# Shaping a minibinder for mimivirus L376

The target is the putative DNA-directed RNA polymerase subunit L376 of Acanthamoeba polyphaga mimivirus.

Target sequence: MAQQSLYFQTKLEDKVSLLPSQMVGNMENYLLENLEAKVKDKVTEHGIVLKVNRIIEYDYGIISKNNFSGTAIYRVKYECLICSPVKNLSIICLVENIVKGYIIAKNGPVIVAIPFNNIDSDKFQLTNGNIVYKNNSNNIQKGDYVKVSIINIKTNLNEKKITTIAKLLDMATNDEIKSYDNDQLLIVNGDVDDEQEFI

The starting binder, 70 residues long: MSEFEKAARELVRKYGYNVDPIGEFNPNDSPETKAPFIIARIVKHVGGKDKEKIQRFIDELQQLVKKYQQ

The site consists mostly of strands. The target's Val99, Tyr102, Ile104, Ile111 and Ile165 offer surfaces for packing, while Lys100, Lys154 and Lys161 bring positive charge. The binder meets them with a loop and its second and third helices.

Every structure and binding outcome here is predicted by computation, and none is measured. Each trial compares one binder mutation with the working design, the best variant so far.

## The loop before helix 2

Q: True or false: Glu24Met, in this loop, strengthens predicted binding.

A: False; it is essentially unchanged. The backbones of binder residues 22 and 24 lose their hydrogen bonds to the target's Lys154, and methionine only grazes Lys154 and Asn156. New contacts with Phe198 and Ile199, at the target's tail, may compensate. The starting sequence remains the working design.

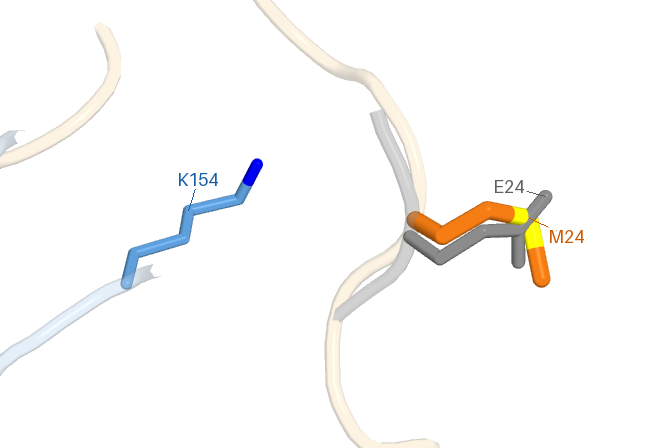
Glu24Met beside the target's Lys154, with the old side chain gray, the new one orange and the target blue. Only one of the repeated predictions is pictured each time, with dashes for its possible hydrogen bonds; the discussion ignores those that don't recur across predictions.

## The far end of helix 2

Q: If Gly47Lys were made, just past the helix, would predicted binding suffer?

A: No, it would hold steady. Lysine, like glycine, only brushes the target's Asn97, so the added charge finds no partner. Gly47 stays.

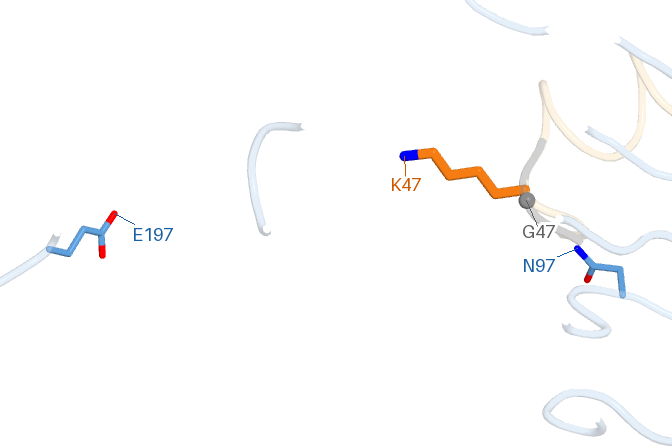
Gly47Lys with the target's Asn97 and Glu197.

Q: Is His45Glu, within the helix, positive, negative or null for predicted affinity?

A: Null, most likely. Histidine has no lasting target contact, and glutamate sits near a like charge, the target's Glu195. The binder's Lys44 gains a salt bridge to the target's Asp194, while Glu24 loses its backbone hydrogen bond. These changes may cancel, and His45 stays.

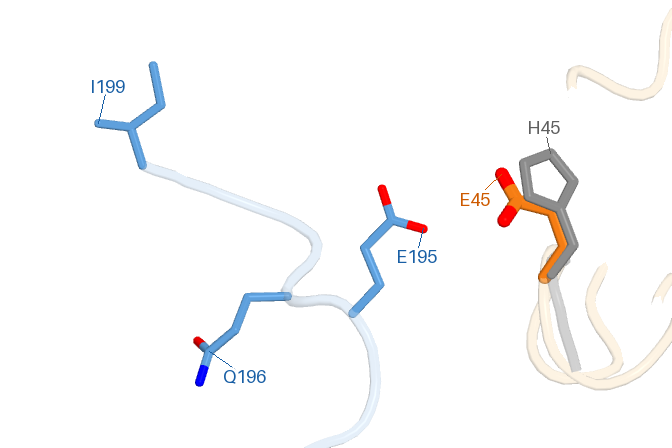
His45Glu with the target's Glu195, Gln196 and Ile199.

Q: Imagine a binder that differs from the working design only by Val46His, one residue further along. How would its predicted affinity compare?

A: It would be lower, so Val46 stays. Neither side chain holds on to the target, yet helix 3 loses contacts with the target's Val99, Lys100 and Tyr102. A larger, more polar residue may disturb how the binder's helices sit together.

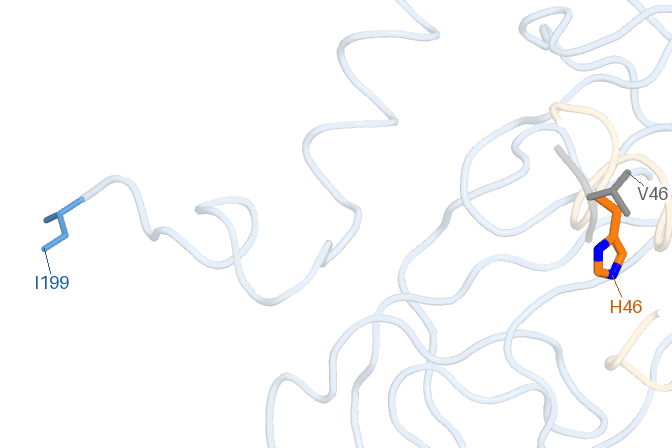
Val46His with the target's Ile199.

## Around the target's Val99 and Tyr102

Q: True or false: Ile54Leu, in helix 3, strengthens predicted binding.

A: False; it gets weaker. Isoleucine rests against the target's Val99, which leucine scarcely reaches. The two are isomers, but leucine branches further from the backbone, so shape seems to matter beyond hydrophobicity. Contacts gained elsewhere do not offset the change, and Ile54 stays.

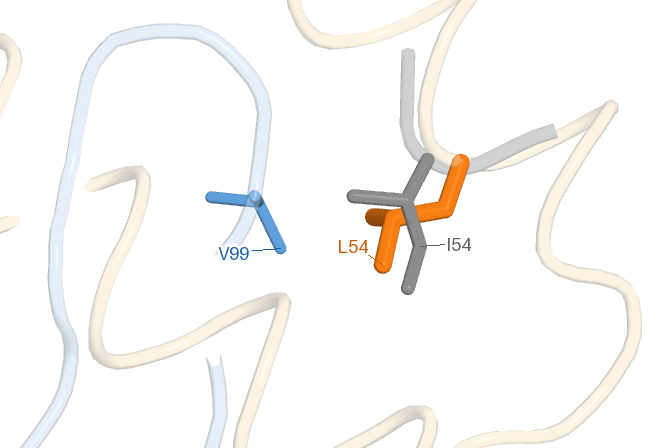
Ile54Leu beside the target's Val99.

Q: If Ile39Tyr were made in helix 2, would predicted binding suffer?

A: Yes, and severely. Isoleucine lies against the target's Tyr102, whereas the mutant cannot be placed on the target with any confidence. A bulky ring may not fit here, although there are no new contacts to confirm that. Ile39 stays.

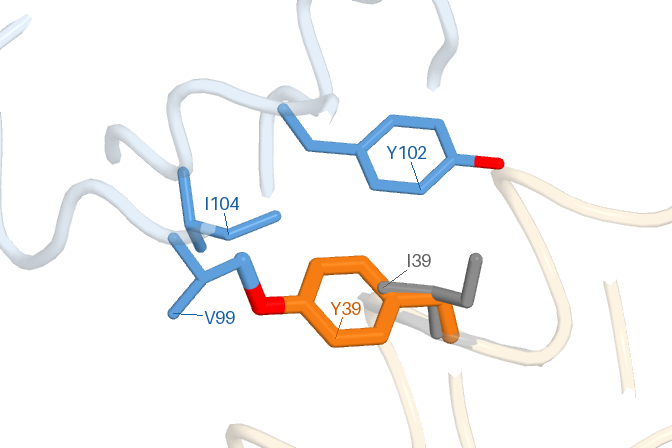
Ile39Tyr with the target's Val99, Tyr102 and Ile104.

## The loop beside the target's Lys154

Q: How does the loop mutation Phe25Leu rate for predicted affinity: positive, negative or null?

A: Negative, most likely. Phenylalanine packs against the target's Lys154, and leucine hardly meets it. The loop's backbone hydrogen bonds to that lysine disappear, as does the salt bridge from the binder's Arg41 to the target's Glu159, though Glu24 now forms one with Lys154. A broad ring may suit lysine's long hydrocarbon stem and steady the loop. Phe25 stays.

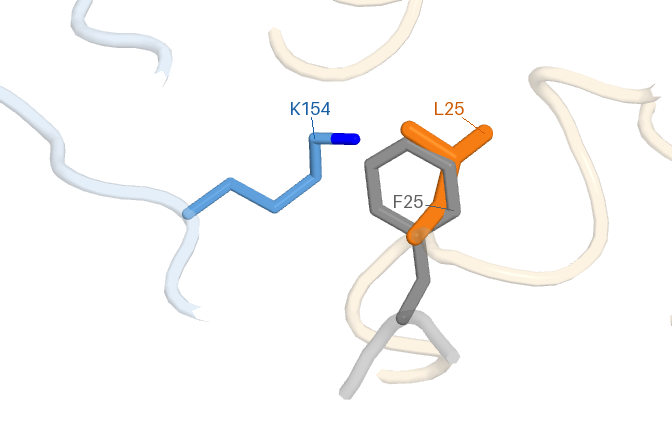
Phe25Leu beside the target's Lys154.

## Helix 3 beside the target's Tyr102

Q: Picture the working design with only Gln62Tyr added. How would its predicted affinity compare?

A: It would be lower. Both side chains hydrogen-bond to the target's Tyr102, and the mutant even gains contacts with the target's tail, so the contacts do not explain the decline. Gln62 stays.

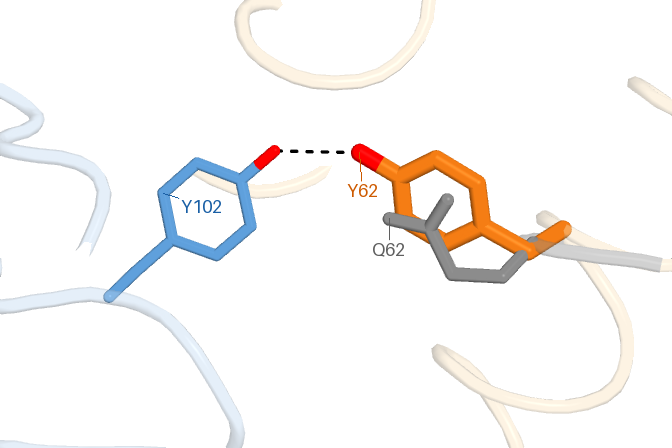
Gln62Tyr beside the target's Tyr102.

Q: True or false: Gln62Glu, at the same position, strengthens predicted binding.

A: False; it is about the same. Glutamate gives up the hydrogen bond and only skims the target's Tyr102. Since tyrosine keeps that bond and fares worse, a modest side-chain size may count for more than the bond itself. The working design keeps glutamine.

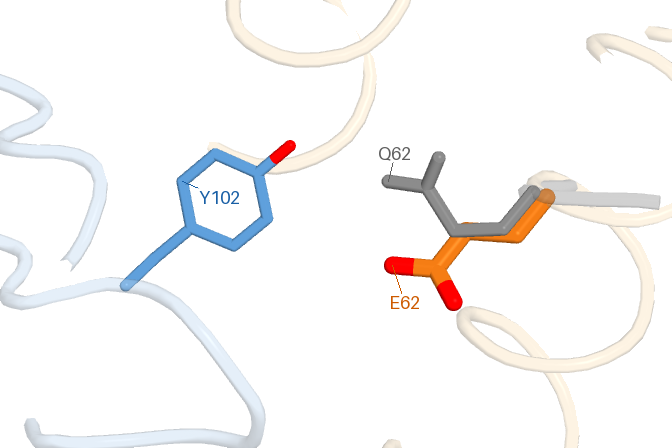
Gln62Glu beside the target's Tyr102.

## Into and along helix 2

Q: If Ser30Asp were made, in the loop leading into the helix, would predicted binding suffer?

A: No, it would stay level. Neither residue makes a persistent target contact. The binder's Lys44 is no longer close to the target's Lys161, but with no evident benefit. Ser30 stays.

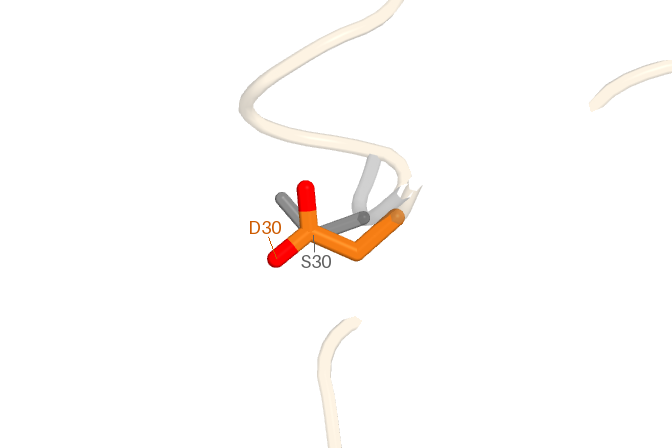
Ser30Asp, with no target residue near enough to draw.

Q: Is Phe37Glu, in helix 2, positive, negative or null for predicted affinity?

A: Null, most likely. Phenylalanine spreads across two target strands, from Asn152 to Lys154 and from Thr163 to Ile165. Glutamate reaches only Lys154 and Thr163, and binder residues 22, 24 and 25 let go of Lys154. However, that lysine gains a salt bridge with the binder's Asp29 and a hydrogen bond with Thr33, which may make up the loss. Phe37 stays.

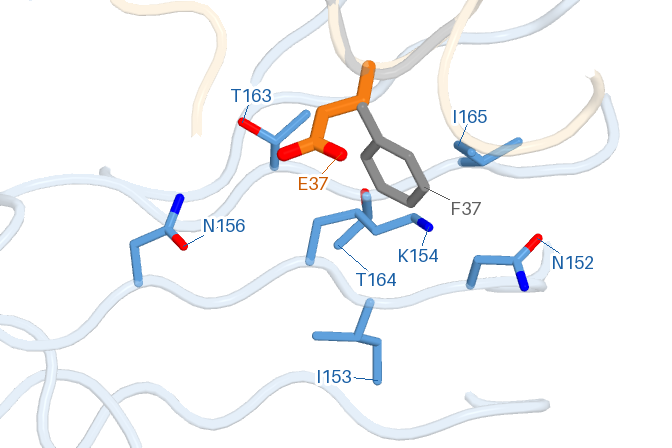
Phe37Glu with target residues including Asn152, Lys154, Thr163 and Ile165.

Q: Imagine changing only Lys44Asn, further along the helix. How would predicted affinity compare?

A: It would be comparable. Lysine packs against the target's Ile111 and forms a salt bridge with Glu96, but lies near the target's positive Lys106 and Lys161. Asparagine keeps Ile111, touches Phe198 and hydrogen-bonds to Lys161. Losing an attraction along with the repulsion may be an even trade, and the mutation is not kept.

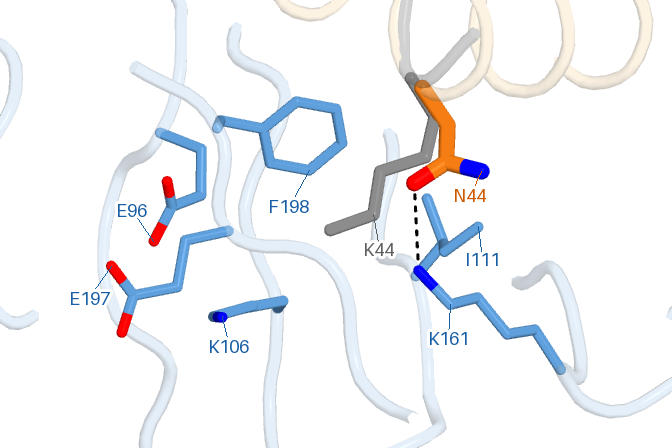
Lys44Asn with target residues including Glu96, Lys106, Ile111 and Lys161.

Q: True or false: Lys44Asp strengthens predicted binding.

A: True, though only slightly. Aspartate also keeps the packing against the target's Ile111 and gives up Glu96, but it forms a salt bridge with Lys161. Turning a repulsion into an attraction plausibly supplies the small gain. Asp44 enters the working design.

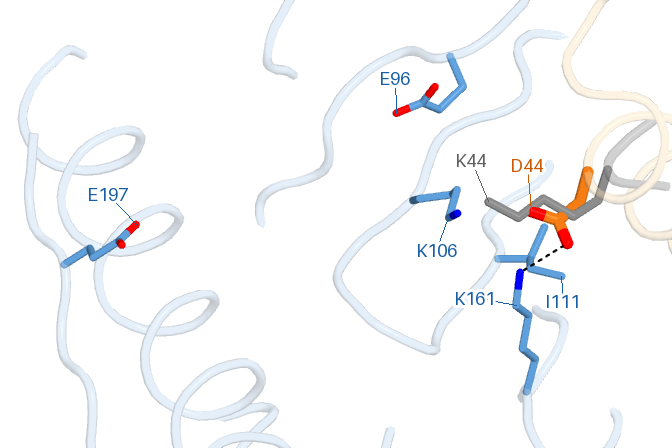
Lys44Asp with target residues including Glu96, Lys106, Ile111 and Lys161.

## Helix 3 beside the target's Lys100

Q: If Gln55Asp were made in this helix, would predicted binding suffer?

A: No, it would improve. In the working design, glutamine packs against the target's Lys100 and hydrogen-bonds to its backbone. Aspartate does both too, and the binder's Ile58 gains packing against Lys100. A shorter, negative side chain may settle better beside that lysine, although it shows no salt bridge. Asp55 is carried forward with Asp44.

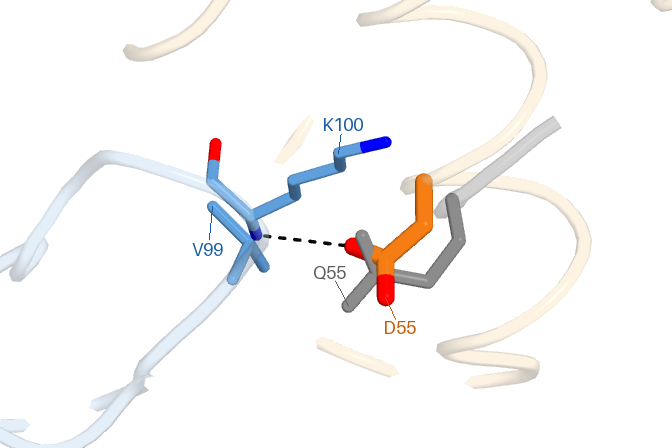
Gln55Asp with the target's Val99 and Lys100.

## Helix 2 across the target's strands

Q: How does Pro36Thr, in helix 2, rate for predicted affinity: positive, negative or null?

A: Positive, most likely. Both residues sit against the target's Tyr102 and Ile165. Elsewhere, the backbone of the binder's Glu24 gains a hydrogen bond to the target's Asn156, and the binder's Ile58 reaches Tyr102. Proline constrains the backbone and lacks the amide hydrogen used in helical bonding, so replacing it may let the helix seat better. Thr36 joins the working design.

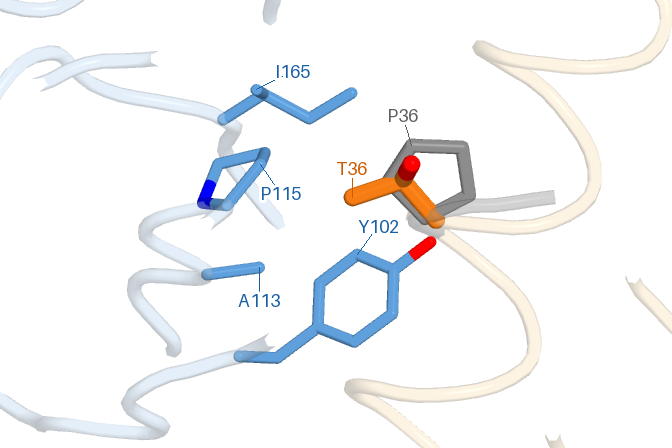
Pro36Thr with the target's Tyr102, Ala113, Pro115 and Ile165.

Q: Imagine this working design altered only by Thr36Ile. How would its predicted affinity compare?

A: It would be roughly unchanged. Isoleucine covers the same target residues, Tyr102 and Ile165, while the binder's Ile58 slips off the target's Lys100. Threonine's hydroxyl therefore seems dispensable, which fits a benefit from removing proline or from the branched shape both replacements share. Thr36 stays.

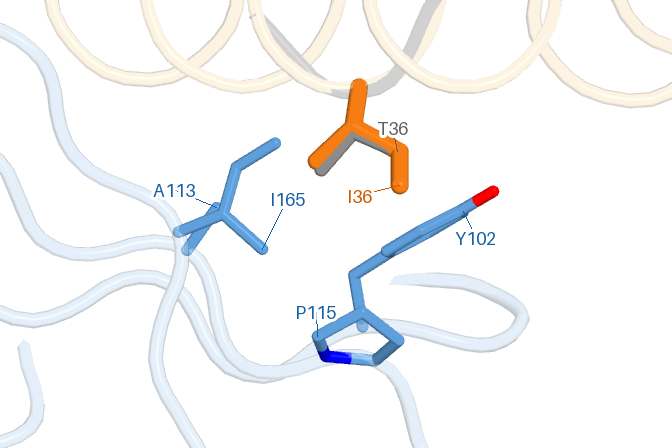
Thr36Ile with the target's Tyr102, Ala113, Pro115 and Ile165.

Q: True or false: Phe37Leu, at the neighboring position, strengthens predicted binding.

A: False; it is essentially unchanged. Leucine retains the target's Lys154, Thr163 and Ile165 but not Asn152, Ile153 or Thr164, and the binder's loop loses some contacts. As with glutamate, a smaller footprint carries no clear penalty, so a residue that touches much of the site can still be replaceable. Phe37 stays.

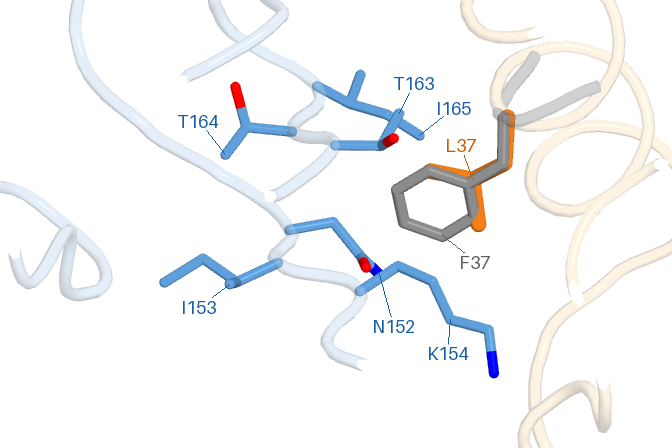
Phe37Leu with the target's Asn152 to Lys154 and Thr163 to Ile165.

Q: If Asp44Asn were made, further along the helix, would predicted binding suffer?

A: No, it would hold steady. Packing against the target's Ile111 persists, and the salt bridge to Lys161 becomes a hydrogen bond. New contacts also appear with the target's Ile165 and tail. Asparagine is not clearly separable from either lysine or aspartate, which suggests that charge has only a small effect here. Asp44 stays.

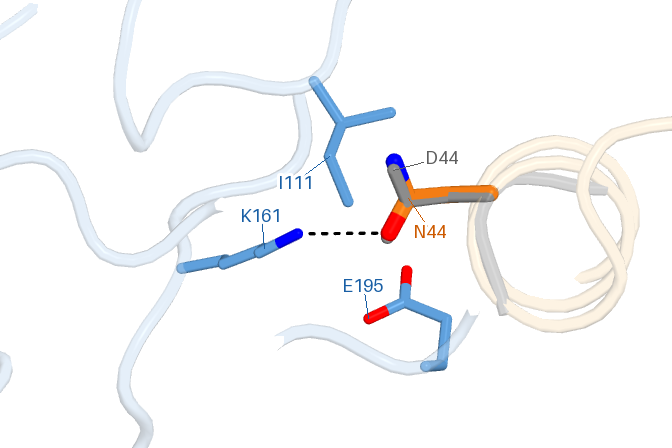
Asp44Asn with the target's Ile111, Lys161 and Glu195.

## The whole interface

The best design overall combines Pro36Thr, Lys44Asp and Gln55Asp. It is predicted to bind far better than the starting design, and its interface is modelled with confidence.

Its sequence: MSEFEKAARELVRKYGYNVDPIGEFNPNDSPETKATFIIARIVDHVGGKDKEKIDRFIDELQQLVKKYQQ

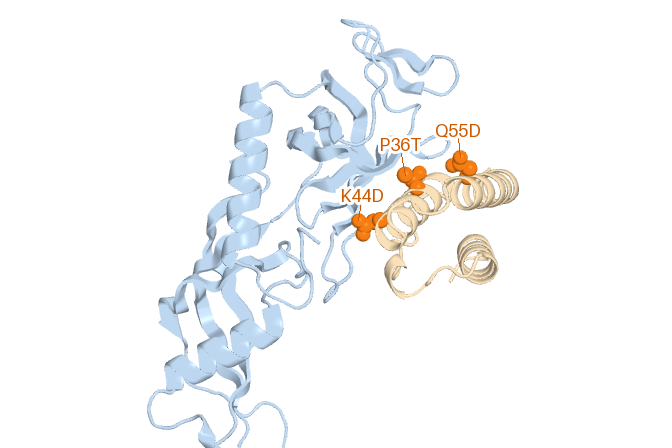
The final complex, with the target pale blue, the binder pale orange and the side chains of Thr36, Asp44 and Asp55 as orange spheres.

What does this target want from a binder? The predictions favor closely fitted hydrophobic side chains: Ile39 against the target's Tyr102, Ile54 against its Val99, and the ring of Phe25 against its Lys154. The binder's Val43 and Ile58 extend that packing, and Asp59 forms a salt bridge with the target's Lys100, though no trial varies those positions.

They also favor threonine or isoleucine at binder position 36, aspartate at 55 beside the target's Lys100, and, more weakly, aspartate at 44 beside its Lys161, where asparagine does about as well. Position 37 covers much of the site but tolerates leucine or glutamate, and position 62 accepts glutamine or glutamate.

Above all, the predictions argue against tyrosine at binder position 39. They also disfavor proline at 36, leucine at 25 or 54, tyrosine at 62, and histidine at 46, a position that seems to support the interface without steadily touching the target.